# Shaping a nanobody against a PepSY-like protein

Target, the beta-lactamase-inhibitor-like PepSY-like domain-containing protein of Deminuibacter soli: MTTAAFADGKVNAKALNHFKTNFKNAEGVEWKNNADYTRASFTWNNQHMEVFYDENGEILASSRAITLKELPINAQAKLDGKYSEYTATEAIELNSEKDGMSYYVSLVKDNTKLVLQIATDGSMSIFKKSHL

Starting nanobody: QVQLQESGGGLVQPGGSLRLSCAASGSIPVNAVLGWYRQPPGKQREWVATIIPLFGKSYADSVKGRFAISRDNAKNTVYLQMNDLKPEDTAVYYCNAEYGSDDSWGQGTQVTVSS

Modelled complex:
Amino acid sequence: MTTAAFADGKVNAKALNHFKTNFKNAEGVEWKNNADYTRASFTWNNQHMEVFYDENGEILASSRAITLKELPINAQAKLDGKYSEYTATEAIELNSEKDGMSYYVSLVKDNTKLVLQIATDGSMSIFKKSHL
Amino acid sequence: QVQLQESGGGLVQPGGSLRLSCAASGSIPVNAVLGWYRQPPGKQREWVATIIPLFGKSYADSVKGRFAISRDNAKNTVYLQMNDLKPEDTAVYYCNAEYGSDDSWGQGTQVTVSS
Repeated sequence: MTTAAFADGKVNAKALNHFKTNFKNAEGVEWKNNADYTRASFTWNNQHMEVFYDENGEILASSRAITLKELPINAQAKLDGKYSEYTATEAIELNSEKDGMSYYVSLVKDNTKLVLQIATDGSMSIFKKSHL
Repeated sequence: QVQLQESGGGLVQPGGSLRLSCAASGSIPVNAVLGWYRQPPGKQREWVATIIPLFGKSYADSVKGRFAISRDNAKNTVYLQMNDLKPEDTAVYYCNAEYGSDDSWGQGTQVTVSS
């Protein structure tokens, strides 16, 4: 057993209060508290979400599992064209205080995996390319 | 499942520098929290530095201004640049990737700072 194990009741109270107010009916909530953040992992509106709180209960970052239909339209069209031979395995909307909002789509073809970064205006760049 | 391997540790004199690398052999999820921890001799593992998605960097007070965490997503690698090293920085350094309720940890790399 590590000494980093969390005791009951150690979830940041300000984060818990914000969560209860803003994510009503969240399901399967799991909390993890580290030195510099408190993370909630949960399902809300049938989508997996993670929210990271600072010590004051303010959101540092959040992620939401999304479908391809939630991407900007021109990004959807480019996926259907240029990347038509790839299979999308995951799409994530990521929002942070420091970096703003962007989308990340994981694509697989044969032994190649691409992760595309997609801006809110639909422009794309390769975030990561790897071989499986 | 992500497998992590640290490198770059060694023996260094006080005031010296080292750069630790953490290579991942699997796909690190985009929304993973990446971090460095250390375990000094005879002490519990302690937090050193964290990146929350994607570039939110934080540091323990004892290393602030001397250490810098970074990530190179194309190389699937996390770094810890350690400058102005002190004897109290002697520890095994561990890389961590956290996603959801799961963690991946490396096996650690020894850093020894001694005169």

The site lies mostly on the target's strands, where aromatic and aliphatic residues mix with charged ones, and includes loop residues A35 and D36. All structures and binding effects here are computed, not measured. Numbering is sequential along each chain, without an antibody scheme. Each design changes the running best, initially the starting nanobody.

## Design 1

Is V to L at position 33, with L to M at position 54, an improvement? Binder V33 (CDR1) touches target Y37 and F52, while L54 (CDR2) meets target L94, Y104 and F127.

No, it is a large predicted step backward, with no reliable pose. Both changes stay hydrophobic, so shape may matter here.

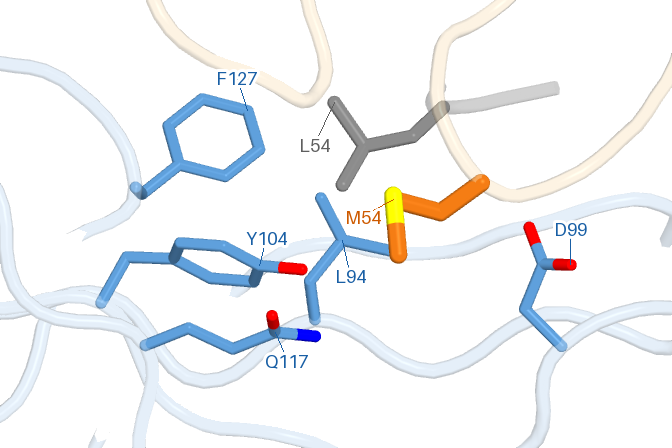
L to M at position 54, overlaid on the earlier pose near target L94, Y104 and F127, with the old side chain gray, the new orange and target residues blue. Throughout, dashed lines are the polar contacts of just the one model drawn; a bond that most other predictions lack is treated as absent in the text.

## Design 2

Good or bad for binding: I to F at position 52, with L to I at position 54? In CDR2, I52 rests against target Y37 and L60, and L54 against target L94, Y104 and F127.

Bad, by prediction, and the pose is uncertain. The ring may be too bulky, or the altered branching may fit poorly.

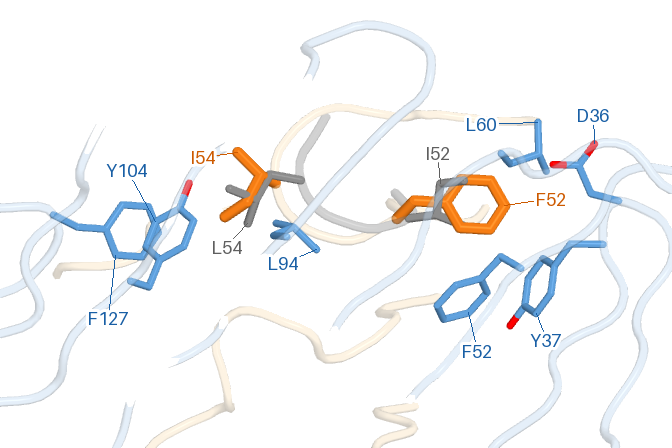
I to F at position 52 and L to I at position 54, near target Y37, L60 and L94.

## Design 3

Is Y to R at position 99, with G to F at position 100, an upgrade? In CDR3, Y99 only grazes target R39 and E50, while G100 hydrogen-bonds to them through its backbone.

Yes, a predicted upgrade, and the new running best. The pose shifts, and R99 forms a salt bridge with target E90. F100 lies against target H48, M49, E50, A65 and I92, its backbone bonding to S41 and E50. Both charge pairing and added buried surface may help.

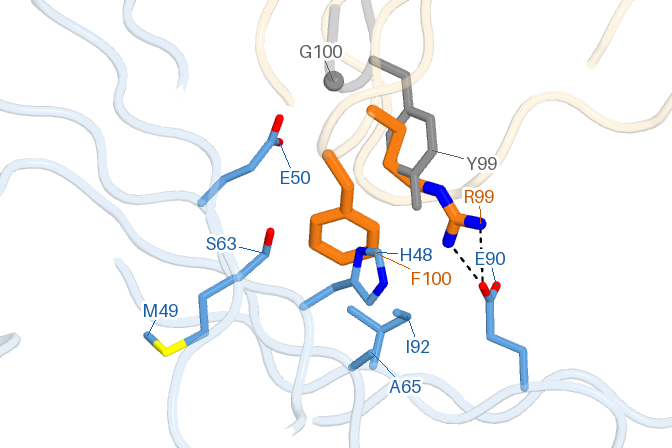
Y to R at position 99 and G to F at position 100, near target H48, E50, E90 and I92.

## Design 4

If built, would a design with L to R at position 54 and F to R at position 100 beat the running best? L54 now touches target L94, and F100 covers the patch around target H48.

Probably not; it would fall far short. No dependable pose emerges, perhaps because charges replace hydrophobic contacts.

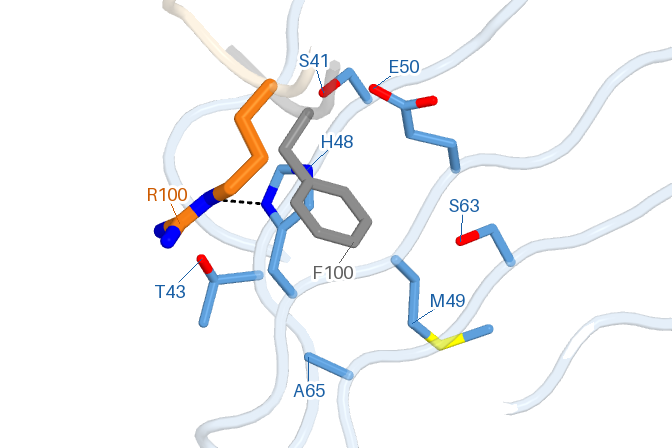
F to R at position 100, near target H48, M49 and E50.

## Design 5

Is V to L at position 33, with F to W at position 100, an improvement? V33 now touches target R39 and F52, and F100 the H48 patch.

No, the prediction is a long step backward, without a settled pose. L33 also appears in design 1, suggesting little spare room there, though neither design isolates it.

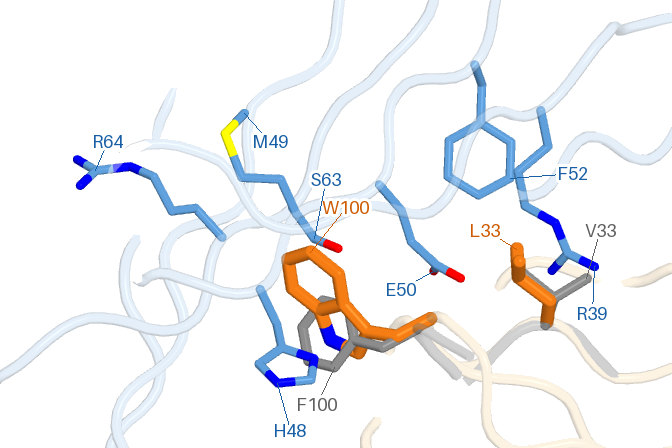
V to L at position 33 and F to W at position 100, overlaid on the earlier pose near target R39, H48 and F52.

## Design 6

Good or bad for binding: S to R at position 58, with Y to N at position 59? In CDR2, S58 hydrogen-bonds to target D36, which Y59 merely brushes.

Neither, as modelled, so the running best stays. R58 touches target D36, Y37 and L60 but loses the hydrogen bond, possibly an even trade. N59 remains peripheral.

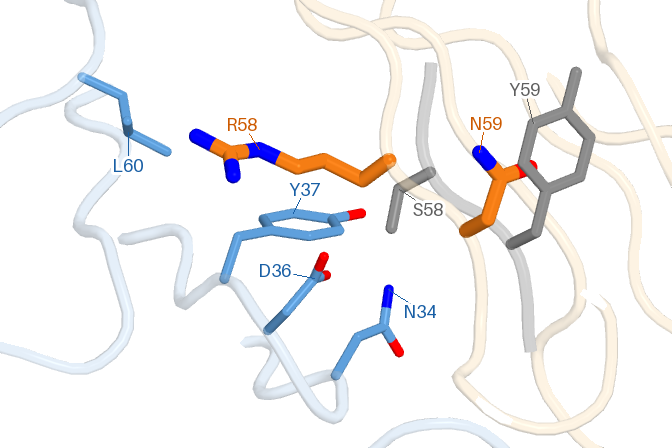
S to R at position 58 and Y to N at position 59, near target D36, Y37 and L60.

## Design 7

Is S to N at position 58, with F to E at position 100, an upgrade? S58 bonds to target D36, and F100 spans target H48, M49, E50, A65 and I92.

No, a predicted downgrade. N58 touches D36 without the bond. E100 keeps backbone bonding, but rests only against H48 and brings negative charge near target E50, a likely cost.

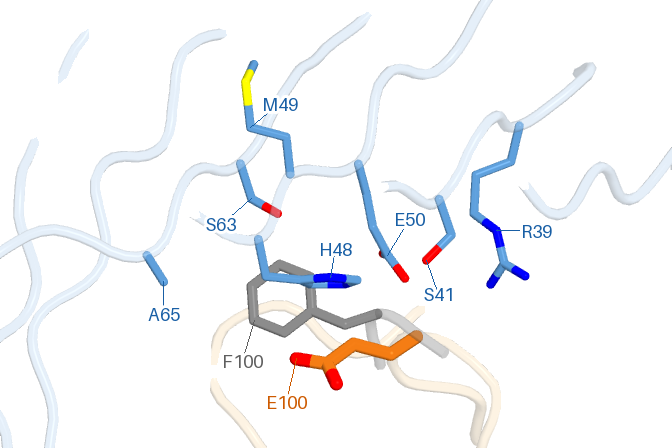
F to E at position 100, near target R39, H48 and E50.

## Design 8

Would N to L at position 31, with S to P at position 101, beat the running best? N31 (CDR1) hydrogen-bonds to target S63 and touches I92. S101 (CDR3) skims target E30 and S41.

Probably not; it is expected to fall far short and has no trustworthy pose. Leucine's side chain cannot hydrogen-bond, and proline may distort CDR3.

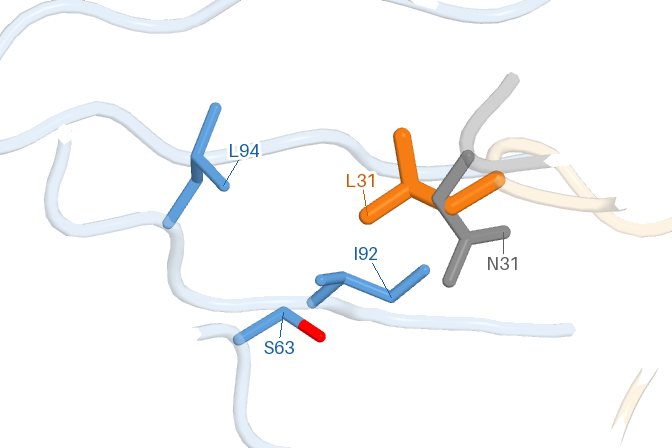
N to L at position 31, near target S63, I92 and L94.

## Design 9

Is I to D at position 28, with N to V at position 31, an improvement? In CDR1, I28 hardly reaches target K128, while N31 bonds to target S63.

No, it is a major predicted setback, with the pose unresolved. Again a hydrophobic residue replaces N31, hinting that polarity matters, though D28 could itself disturb the loop.

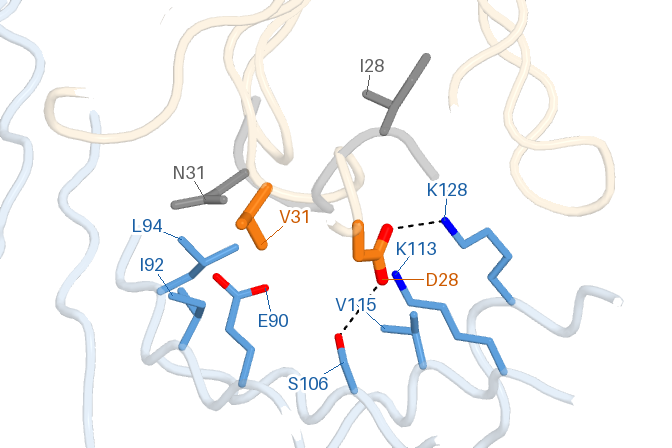
I to D at position 28 and N to V at position 31, near target I92, L94 and K128.

## Design 10

Good or bad for binding: Y to D at position 59, with F to L at position 100? Y59 grazes target D36, and F100 covers the H48 patch.

Very bad, in the prediction. L100 keeps target H48 and E50 but loses M49, A65 and I92, and binder S27 and N73 lose their bonds to target K128. Leucine may cover too little, and D59 may repel D36.

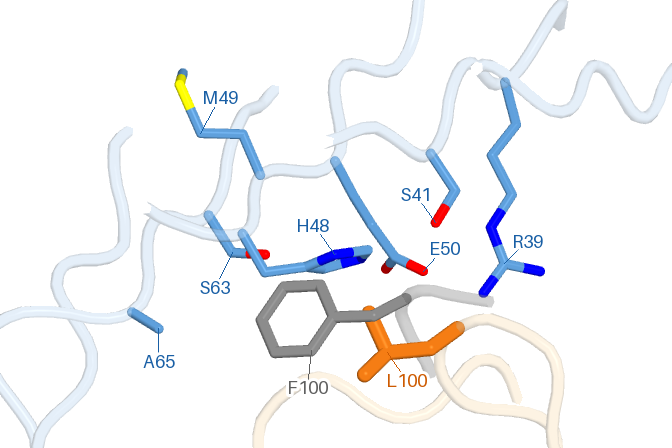
F to L at position 100, near target H48, E50 and A65.

## Design 11

Is P to F at position 53, with G to T at position 56, an upgrade? Neither CDR2 residue has a lasting target contact in the running best.

Yes, a predicted upgrade, and both changes carry forward. F53 settles against target F52, A61, S62, S63 and L94, while T56 only brushes L60, A61 and S96. The ring filling unused space is the likelier contributor.

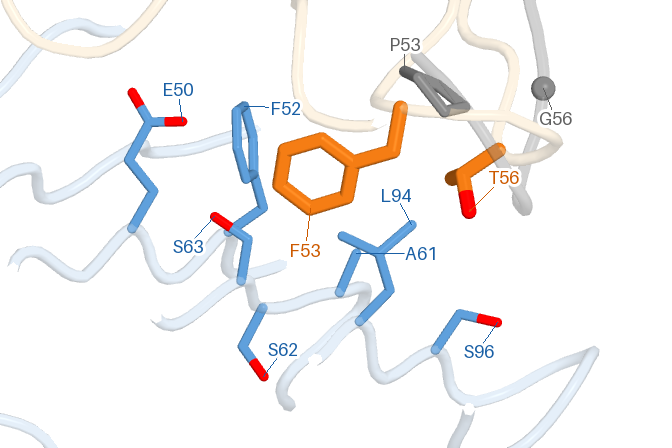
P to F at position 53 and G to T at position 56, near target F52, A61, S63 and L94.

## Design 12

Would I to L at position 52, with E to S at position 98, beat the running best? I52 touches target Y37 and F52. E98 (CDR3) forms salt bridges with target K32 and R39.

Probably not; it should fall far short, and no convincing pose appears. Serine cannot pair those charges, and leucine may fit the aromatic rings less well.

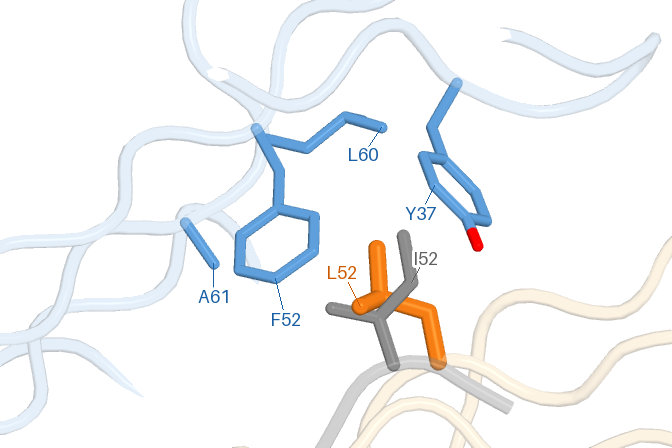
I to L at position 52, near target Y37 and F52.

## Design 13

Is T to R at position 50 an improvement? T50 (CDR2) lies against target Y37 and hydrogen-bonds to it.

Yes, a predicted improvement, and the new running best. R50 reaches along target N34, D36 and Y37 and forms a salt bridge with D36. This lone change earns the credit, probably through that charge pair.

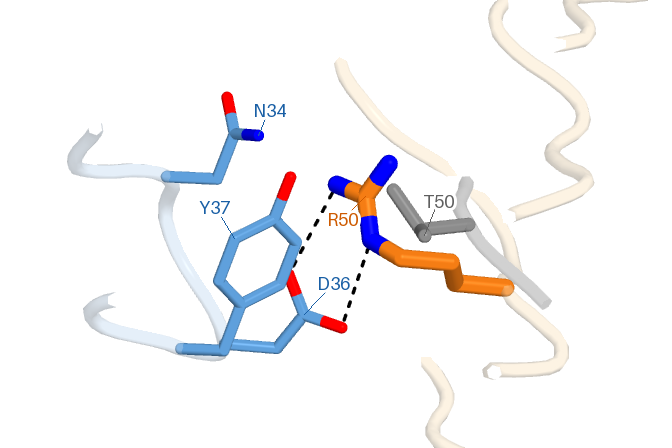
T to R at position 50, near target N34, D36 and Y37.

## Design 14

Good or bad for binding: L to G at position 54, with E to D at position 98? L54 touches target L94, Y104 and F127. E98 pairs with target K32 and bonds to Y37.

Very bad, as computed. D98 keeps those partners and adds target N34 and R39, but G54 loses steady contact, and binder R99 loses its bridge to target E90. The vacated hydrophobic patch probably outweighs the polar gains.

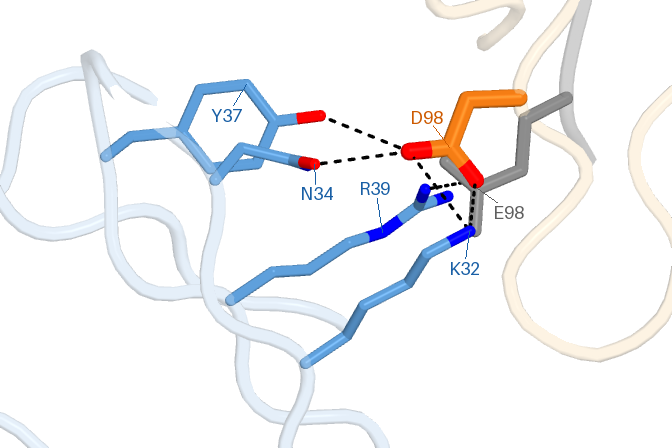
E to D at position 98, near target K32, N34, Y37 and R39.

## Design 15

Is R to T at position 50, with F to G at position 55, an upgrade? R50 pairs with target D36, and F55 (CDR2) leans on target D99.

No, a predicted downgrade. T50 recovers its bond to target Y37 but gives up the salt bridge, and G55 makes no stable contact. Undoing design 13 likely explains at least part of the loss.

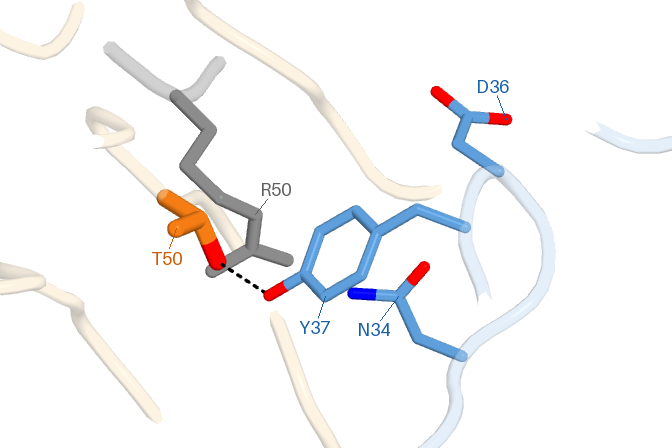
R to T at position 50, near target N34, D36 and Y37.

## Design 16

Would F to P at position 53, with F to V at position 55, beat the running best? F53 covers target F52, A61, S62, S63 and L94, and F55 touches target D99.

Probably not; it is predicted to fall far short. P53 keeps only F52 and L94, while V55 meets target K98. Losing the ring at 53 is the likely cost.

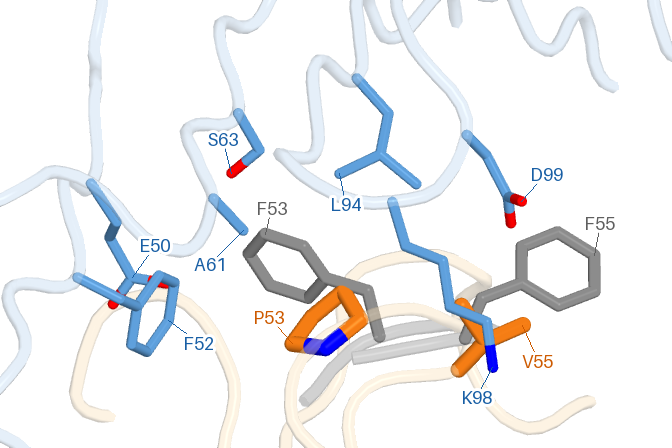
F to P at position 53 and F to V at position 55, near target F52, L94 and K98.

## Design 17

Is F to V at position 55, with F to W at position 100, an improvement? F55 touches target D99. F100 now touches target H48 and E50, its backbone bonding to R39.

No, it is predicted to be on par, so the running best stays. V55 still meets D99. W100 keeps the old contacts and adds target M49, A65 and I92, which does not explain the tie. Both changes seem tolerated, pointing toward L33 in design 5 and P53 in design 16 as the likelier problems.

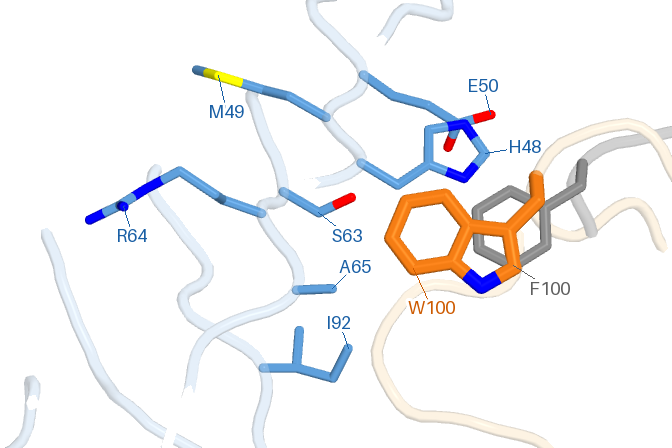
F to W at position 100, near target H48, M49, E50 and I92.

## What this target wants

Design 13 is the best overall, predicted to bind far better than the start through a confidently modelled interface. It carries R50, F53, T56, R99 and F100.

Final nanobody: QVQLQESGGGLVQPGGSLRLSCAASGSIPVNAVLGWYRQPPGKQREWVARIIFLFTKSYADSVKGRFAISRDNAKNTVYLQMNDLKPEDTAVYYCNAERFSDDSWGQGTQVTVSS

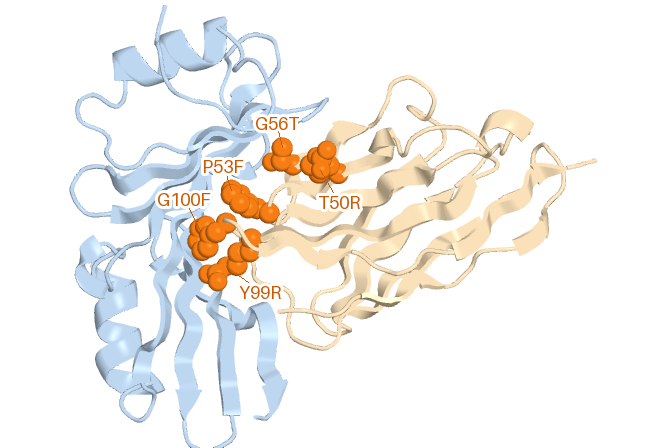
The final complex, with the target pale blue, the binder pale orange and side chains that differ from the start as orange spheres.

The predictions favor a hydrophobic center: binder V33, I52 and F53 around target F52, and binder V30 and L54 against target L94, Y104 and F127. Position 100 suits an aromatic ring, F or W, beside target H48 and E50.

Around that center, they favor complementary charges: binder R50 with target D36, R99 with target E90, and an acid at 98 with target K32. Binder positions 55 and 58 appear more forgiving.

They disfavor reshaping V33, I52 or L54 even conservatively, making N31 hydrophobic, removing the ring at 53, or putting charge at 54 or 100. These cautions are inferences from paired changes; only R50 is tested alone.